Q: The target is a peptidase C80 domain-containing protein from Woeseia oceani, possibly just one domain of it: MPTMYFDPFGLEPTFNYFPRNEQIYHNSQRIPDPPAGVISVAGHGNENLMVRRFSQYLDARRLADLIRNLEEFNDAKKVTLLSCNVGRGEESLAQRLADELGIPVEGPNKFIIIDSNVDITIADPLPSSVNPENEFDLSNTLPDPKNLGEFVEYQPR

The starting design is a 67-residue minibinder: MSEKLAKQLIALIEEIIEDPSDATFSRNEHEARKLIKAQTPDPEERDQITAMLDAILDTIELARLAQ

Predicted structure:
Amino acid sequence: MPTMYFDPFGLEPTFNYFPRNEQIYHNSQRIPDPPAGVISVAGHGNENLMVRRFSQYLDARRLADLIRNLEEFNDAKKVTLLSCNVGRGEESLAQRLADELGIPVEGPNKFIIIDSNVDITIADPLPSSVNPENEFDLSNTLPDPKNLGEFVEYQPR
Amino acid sequence: MSEKLAKQLIALIEEIIEDPSDATFSRNEHEARKLIKAQTPDPEERDQITAMLDAILDTIELARLAQ
Repeated sequence: MPTMYFDPFGLEPTFNYFPRNEQIYHNSQRIPDPPAGVISVAGHGNENLMVRRFSQYLDARRLADLIRNLEEFNDAKKVTLLSCNVGRGEESLAQRLADELGIPVEGPNKFIIIDSNVDITIADPLPSSVNPENEFDLSNTLPDPKNLGEFVEYQPR
Repeated sequence: MSEKLAKQLIALIEEIIEDPSDATFSRNEHEARKLIKAQTPDPEERDQITAMLDAILDTIELARLAQ
């Protein structure tokens, strides 16, 4: 029986690795707390890795080390990655992280757009709407309605 | 900021300095943010304390990357 808990003060993603000077950082800080049993990690990424705020690469093993060190991991049922393309394919970061942690991991199979209303859309961006000053900051980018995606949940193998 | 919260935040930051692992940094940052929200009901004060935490942690992280 699913139960959702909202902390009225909010804690944002469990880890938020977007650079603090990017609008997407500020938008993601307003995402409601993950439900009990869910650990969430936000940040820039691709199919193979995520990046910490100052360009440190996080492959599945390193990301798993960070997550396992949390008190919240003791009761964790799932990890949600709020990062572009990390759920794209059977050998994606999300699948590899599930294998490392032994619990399900979900992540987008396309880009993640987090706008100023805290609306999350998984899609390829419309090219004309990409921020020319920082193509990775998808805070004000429009989704291509012909190329929508979704979160994909991977089970440990 | 209360004396209790200040002592707790200092201890978390000192642990980060003493153990330079990424895991300790991330865990203690998360714990610090939880403590600030739990013990600082005034949103303006909470924002001020969070900004101080951010500056300290960014300084530590950038210093590690420089060396």

Where do they meet?

A: The binder's second and third helices lie against a surface that combines the target's positively charged Arg20, Arg52 and Arg53 with its aromatic Phe15, Tyr17 and Phe54. All structures and binding effects here are computed predictions, not measurements.

Q: The binder's Phe25, in helix 2, grazes target Arg52 and Arg53, and its Leu62, in helix 3, rests on target Phe54. Would mutating phenylalanine 25 to leucine and leucine 62 to lysine make binding weaker or stronger?

A: Stronger, the prediction says. Leu25 settles against target Arg52, and Lys62 stays on Phe54. Binder Arg33 also gains a hydrogen bond to target Tyr25, though contacts with target Asn69 are lost. Neither mutation can take the credit alone. This variant becomes the template, the best design so far, on which new variants are built and judged.

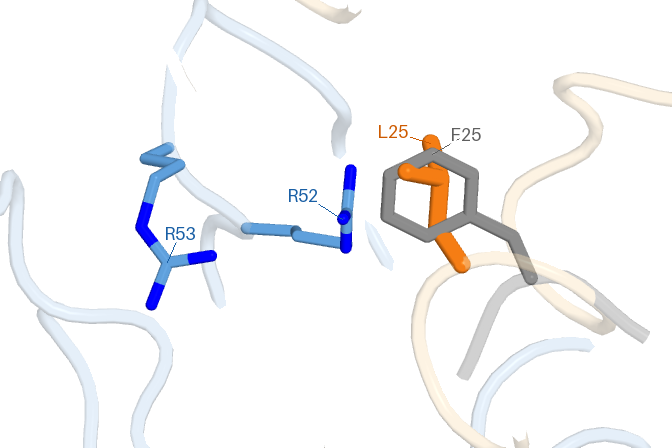
Phenylalanine 25 to leucine beside target Arg52 and Arg53, with the old side chain gray, the new one orange and target residues blue. Throughout, dashed lines are the polar contacts of just the one model drawn; the text follows the consensus of the predictions, so the two can differ.

Q: Binder Lys62 lies against target Phe54. How does predicted affinity change on mutating lysine 62 to tyrosine?

A: It holds steady. Tyrosine leans on the same ring, so an aromatic partner seems to add nothing. The template keeps lysine.

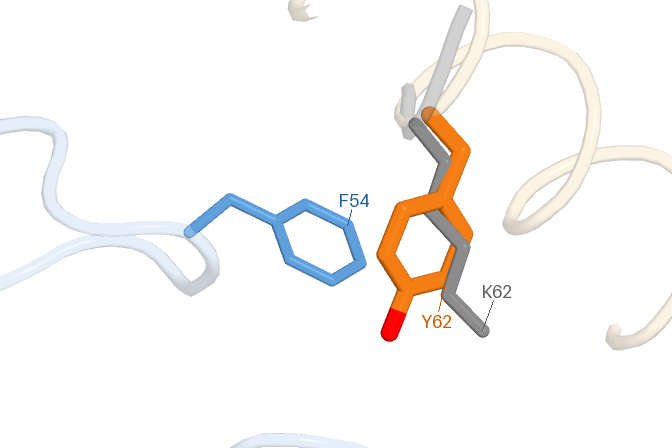
Lysine 62 to tyrosine beside target Phe54.

Q: In helix 2, Asp22 touches target Arg52 and Gln56 and forms a salt bridge with the arginine. Is aspartate 22 to serine likely to make the binder stickier?

A: No, it is predicted to be less sticky. Serine hydrogen-bonds to Gln56 but leaves Arg52. The cost could come from the lost charge, the lost packing or both.

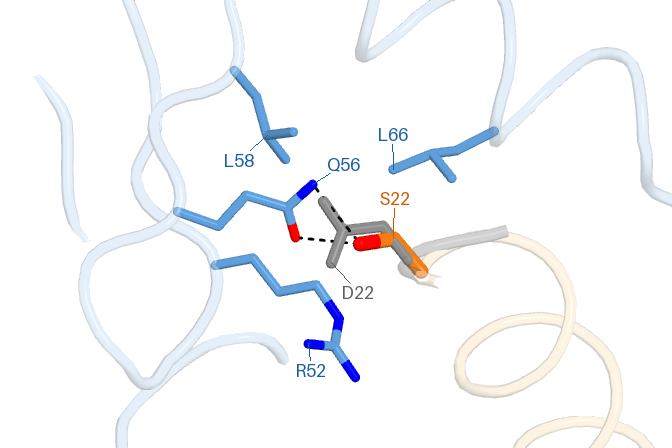
Aspartate 22 to serine among target Arg52, Gln56, Leu58 and Leu66.

Q: Back to the binder lysine resting on target Phe54. Lysine 62 to serine: gain, loss or wash?

A: A predicted wash. Serine hardly reaches Phe54, which suggests that this position's contact with the ring contributes little.

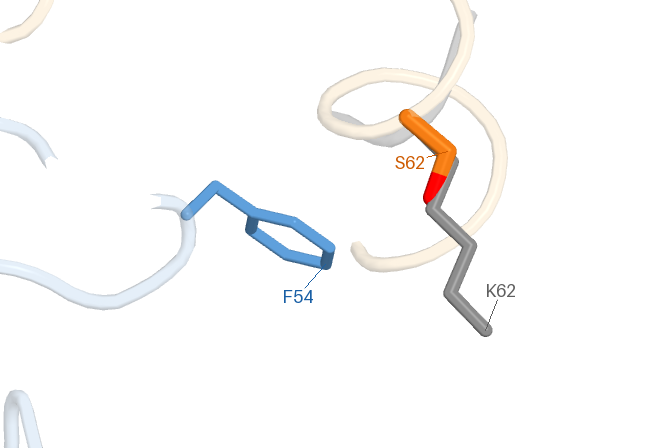
Lysine 62 to serine near target Phe54.

Q: Arg46, in helix 3, has no lasting contact with the target. What would you anticipate from arginine 46 to lysine?

A: Essentially no change in computed binding. Lysine keeps the positive charge and likewise finds no steady partner.

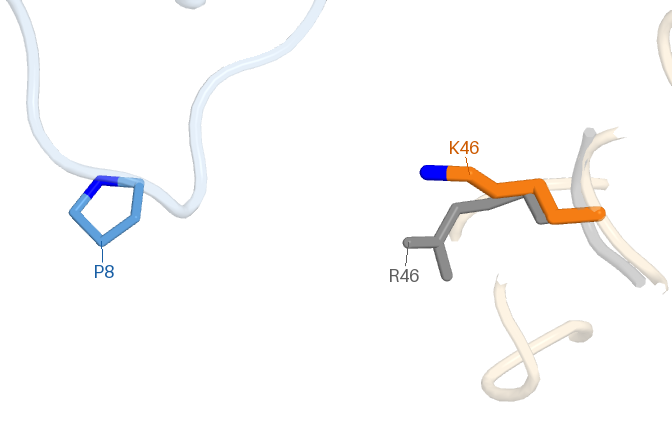
Arginine 46 to lysine, shown with target Pro8.

Q: Binder Leu25 sits against target Arg52. Would the leucine 25 to isoleucine variant bind more weakly than the template, or more strongly?

A: Probably neither; the predictions are roughly equal. Isoleucine only brushes Arg52, so close packing from this position appears dispensable. Leucine stays.

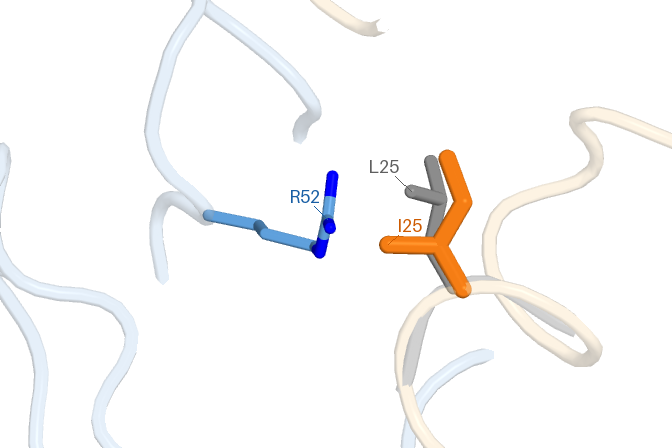
Leucine 25 to isoleucine beside target Arg52.

Q: Glu61, in helix 3, forms salt bridges with target Arg20, Arg52 and Arg53, and lies against Arg53 and Phe54. What does glutamate 61 to tyrosine do to predicted affinity?

A: It falls sharply. Tyrosine hydrogen-bonds to Arg52 and fits against target Arg52, Arg53 and Gln56, but the salt bridges are gone, and binder Ser26 loses its hold on target Tyr17. A neutral ring is apparently a poor substitute for a negative charge among these arginines.

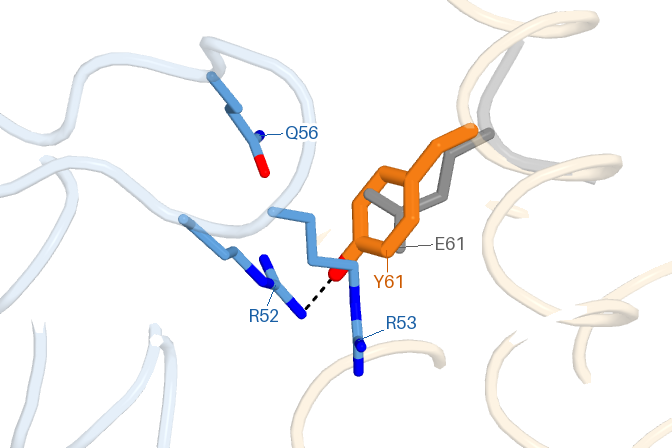
Glutamate 61 to tyrosine with target Arg52, Arg53 and Gln56, the old binder overlaid on the new pose.

Q: Take that same arginine-bridging residue. Is glutamate 61 to valine likely to make the binder stickier?

A: No, it is expected to be far less sticky. Valine touches target Phe54 and Gln56 but cannot pair with the arginines, and binder Ser26 again parts from target Tyr17. Since a small side chain also suffers, tyrosine's bulk is unlikely to be the whole explanation.

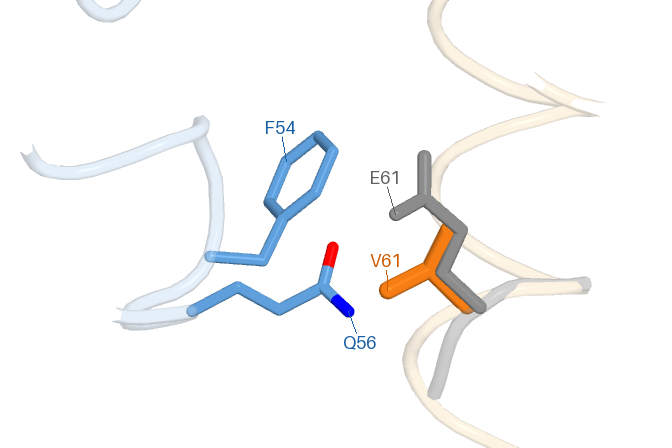
Glutamate 61 to valine with target Phe54 and Gln56, the old binder overlaid on the new pose.

Q: Leucine is closer in size to that salt-bridged glutamate. Glutamate 61 to leucine: gain, loss or wash?

A: A large predicted loss. Leucine scarcely meets target Arg52, the binder shifts, and its Glu29 loses a salt bridge to target Arg20. The link from binder Ser26 to target Tyr17 breaks here too. All three replacements remove the negative charge, which probably helps hold both helices in place.

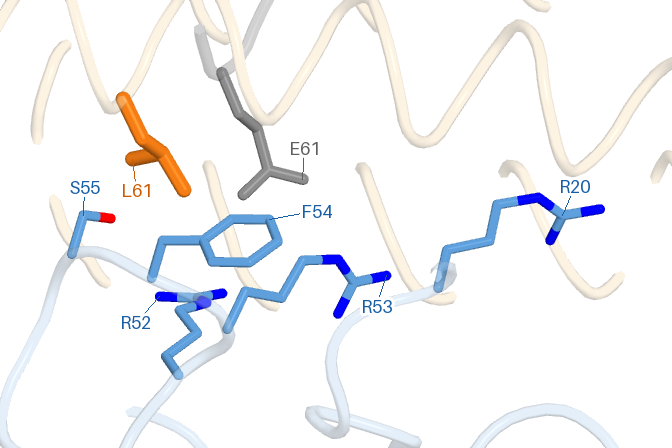
Glutamate 61 to leucine among target Arg20, Arg52, Arg53, Phe54 and Ser55.

Q: In helix 2, Arg33 hydrogen-bonds to target Tyr25 near the like charge of target Arg20, while binder Lys34 touches target Leu11 and pairs with Glu72. What would you expect from arginine 33 to serine plus lysine 34 to tyrosine?

A: A steep decline in predicted binding. The binder cannot be placed reliably, so there are no new contacts to interpret. Losing those polar links may be responsible, but the pair leaves each mutation's share unclear.

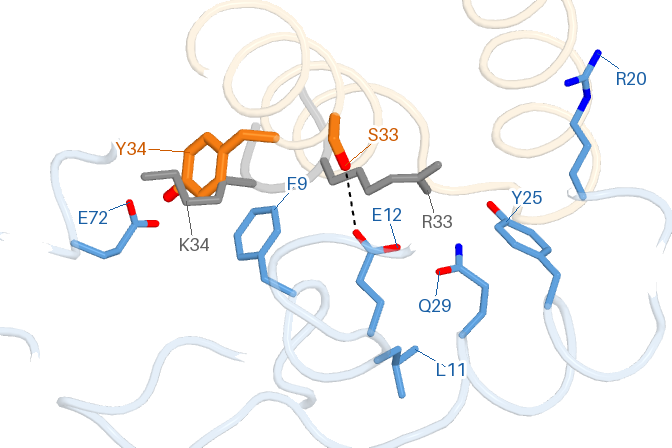
Arginine 33 to serine and lysine 34 to tyrosine, with target residues including Leu11, Arg20, Tyr25 and Glu72.

Q: Consider binder Arg33 alone, bonded to target Tyr25 yet close to Arg20. Would arginine 33 to valine bind more weakly or more strongly?

A: Much more weakly, by prediction. Valine merely skims target Glu12, and the Tyr25 bond disappears. Arginine's reach and hydrogen bonding seem to outweigh any repulsion from Arg20.

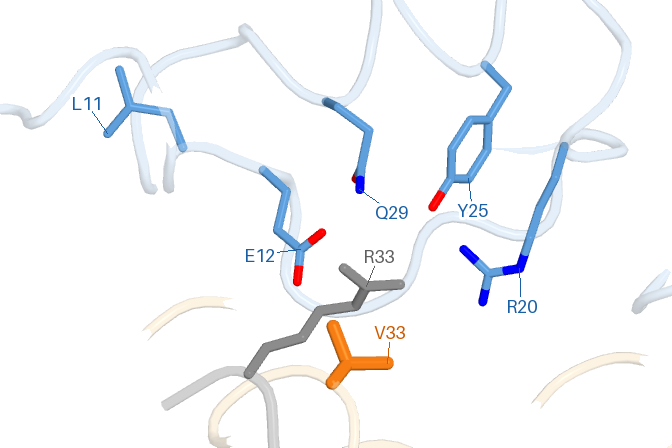
Arginine 33 to valine among target Leu11, Glu12, Arg20, Tyr25 and Gln29.

Q: Ser26, in helix 2, nestles against target Phe15 and Tyr17 and hydrogen-bonds to the tyrosine. Describe the change in predicted affinity from serine 26 to aspartate.

A: It rises. Aspartate keeps those contacts and adds a salt bridge to target Arg52, the likely source of the gain. Binder Asp22 also pairs with target Arg62, and the backbone of binder Ala23 bonds to target Asn69, although binder Leu25 slips off Arg52. This variant is the new template.

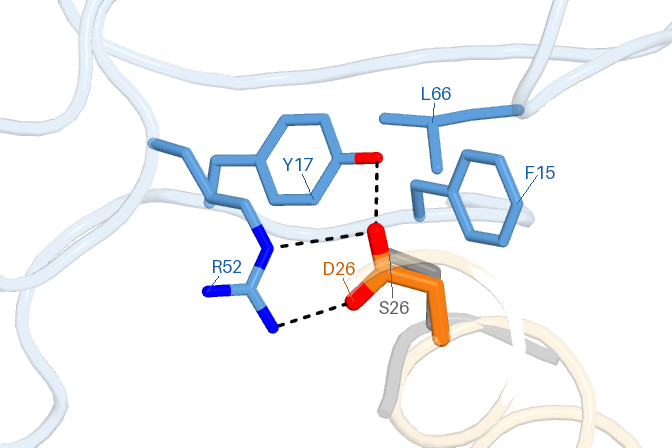
Serine 26 to aspartate among target Phe15, Tyr17, Arg52 and Leu66.

Q: A turn along the helix, Glu29 forms salt bridges with target Arg20 and Arg53. Is glutamate 29 to valine likely to make the binder stickier?

A: No, less sticky in the prediction. Valine finds no steady partner, and binder Glu61 loses its bridge to target Arg52. The arginine cluster seems to favor an acid here as well.

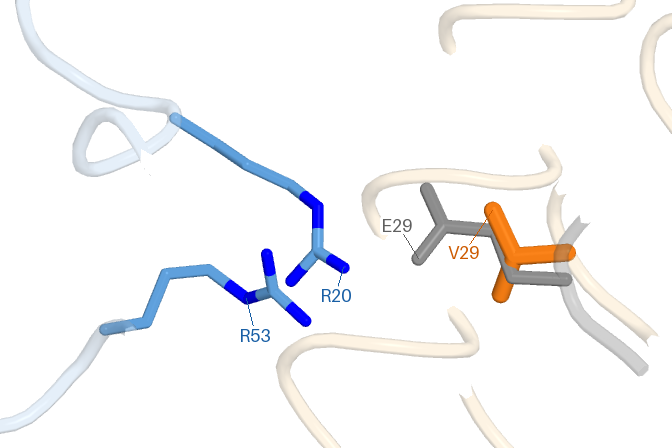
Glutamate 29 to valine beside target Arg20 and Arg53.

Q: In this template, binder Lys34 pairs with target Glu72. Lysine 34 to tyrosine on its own: gain, loss or wash?

A: A loss in modelled binding. Tyrosine makes no lasting contact, so the likely cost is a salt bridge given up with nothing in return.

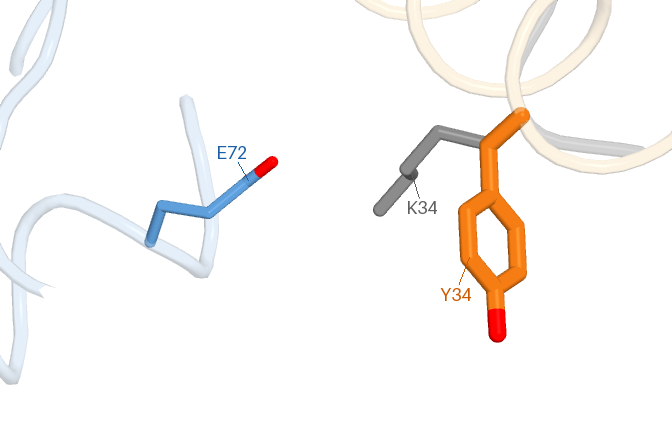
Lysine 34 to tyrosine near target Glu72.

Q: Lys37, in helix 2, lies along target Pro8 and Phe9 and pairs with Glu12, while binder Arg46 has no regular partner. Would lysine 37 to glutamate with arginine 46 to asparagine weaken binding or strengthen it?

A: The prediction is much weaker binding. Glu37 touches target Phe9 and Gly10 but loses the salt bridge, and Asn46 stays unengaged. Placing a negative charge near target Glu12 is a plausible cause, though neither mutation is isolated.

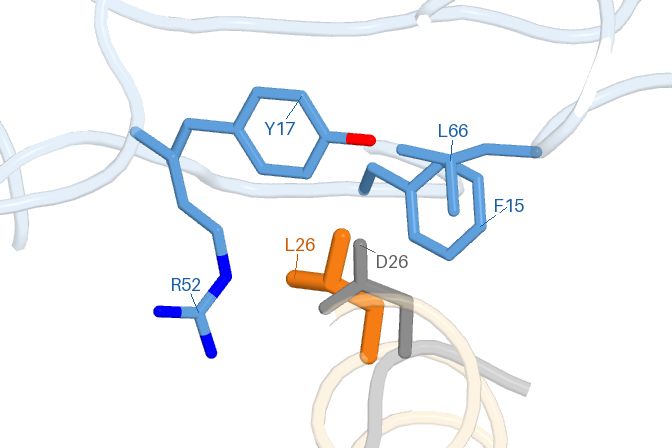
Lysine 37 to glutamate and arginine 46 to asparagine, with target residues including Pro8, Phe9, Gly10 and Glu12.

Q: Binder Asp26 touches target Phe15, hydrogen-bonds to Tyr17 and pairs with Arg52. What would you anticipate from aspartate 26 to leucine?

A: A marked decline in predicted binding. Leucine meets target Phe15 and Leu66, but offers neither the hydrogen bond nor the salt bridge, and nearby bonds to target Asn69 vanish. Despite its aromatic neighbors, this spot appears to need a polar group.

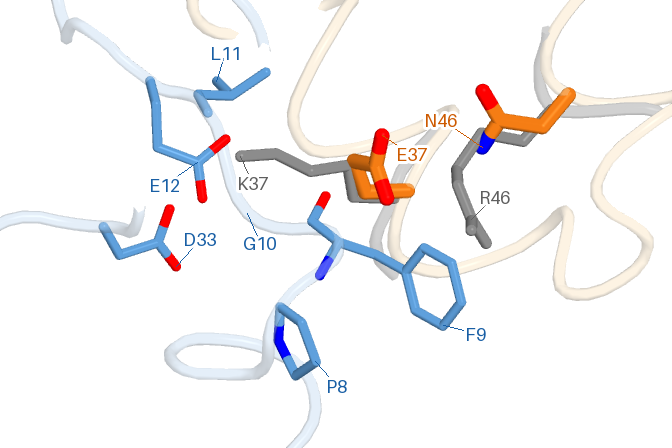
Aspartate 26 to leucine among target Phe15, Tyr17, Arg52 and Leu66.

Q: While binder Asp26 links target Tyr17 and Arg52, Asp58 in helix 3 lies against target Arg20 in a salt bridge. How does predicted affinity respond to aspartate 26 to glutamate plus aspartate 58 to tryptophan?

A: It drops steeply, and no trustworthy bound arrangement emerges. Glutamate might be too long, or tryptophan might crowd Arg20 while removing a charge partner, but there are no contacts to settle the question.

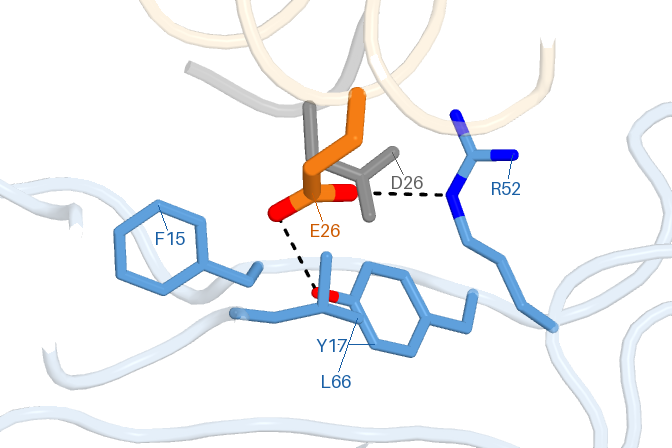
Aspartate 26 to glutamate with target Phe15, Tyr17, Arg52 and Leu66.

Q: Binder Asp22 now rests on target Arg52 and forms salt bridges with it and Arg62. Is aspartate 22 to leucine likely to make the binder stickier?

A: Yes, it is predicted to be stickier. Leucine gives up the bridges but lies against target Arg52 and Gln56, and binder Glu61 gains a hydrogen bond to Gln56. Serine at this position loses the Arg52 contact and fares worse, so packing may matter more than charge, at least with binder Asp26 now pairing with that arginine. This becomes the template.

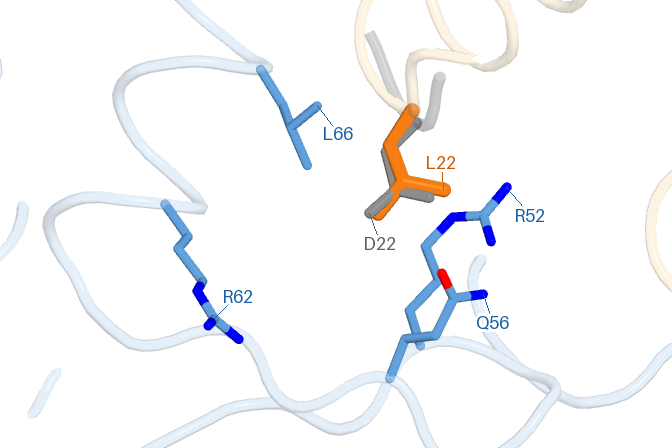
Aspartate 22 to leucine among target Arg52, Gln56, Arg62 and Leu66.

Q: His30, in helix 2, fits against target Thr14, Leu70 and Glu72, hydrogen-bonding to Glu72 and the Thr14 backbone. Binder Arg33 still bonds to target Tyr25. Histidine 30 to glutamine with arginine 33 to histidine: gain, loss or wash?

A: A heavy predicted loss. Gln30 touches target Pro13, Thr14 and Phe15 without histidine's hydrogen bonds, His33 bonds to target Gln29 instead of Tyr25, and binder Lys34 loses target Glu72. Disruption of this polar network is the likely reason, and either mutation could contribute.

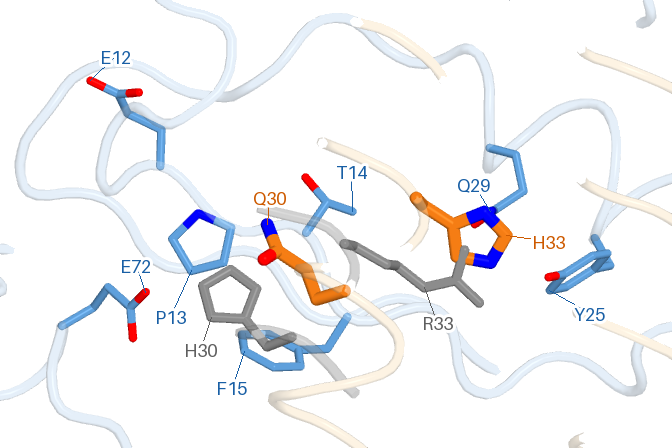
Histidine 30 to glutamine and arginine 33 to histidine, with target residues including Thr14, Tyr25, Gln29 and Glu72.

Q: Which design comes out best overall?

A: The one carrying aspartate 22 to leucine, phenylalanine 25 to leucine, serine 26 to aspartate and leucine 62 to lysine. Its predicted binding is far better than the starting design's, and its interface is modelled with confidence. Its sequence is: MSEKLAKQLIALIEEIIEDPSLATLDRNEHEARKLIKAQTPDPEERDQITAMLDAILDTIEKARLAQ

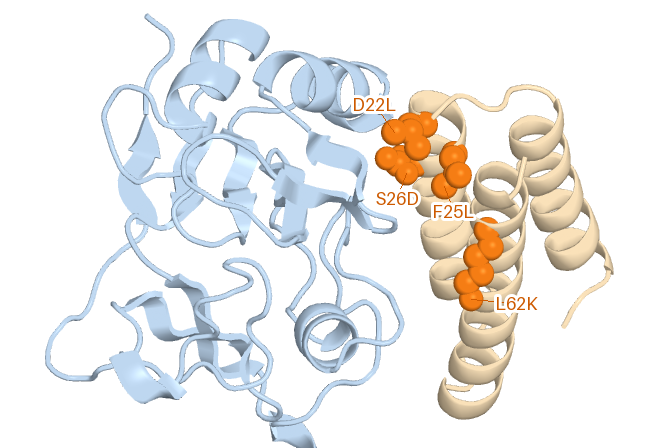
The final complex, with the target pale blue, the binder pale orange and side chains that differ from the start as orange spheres.

Q: What does this target want from a binder?

A: The predictions favor acids facing the target's arginine cluster, especially Glu61, Asp26 and Glu29 on the binder. Aspartate seems to suit position 26 because it engages target Tyr17 and Arg52 together. Binder Asp54 and Asp58 also pair with target Arg20, though neither is tested alone.

Farther along helix 2, the predictions favor Arg33 reaching target Tyr25 and Lys34 pairing with target Glu72. Binder His30 and Lys37 look worth keeping too, on the weaker evidence of double mutations. Position 22 does best with leucine against target Arg52 and Gln56, while position 62 tolerates variety, and positions 25 and 46 accept conservative swaps.

The changes to avoid are hydrophobic replacements at 26, 29 and 61, serine at 22, valine at 33 and tyrosine at 34. At the center of this interface, new packing does not appear to make up for lost salt bridges and hydrogen bonds.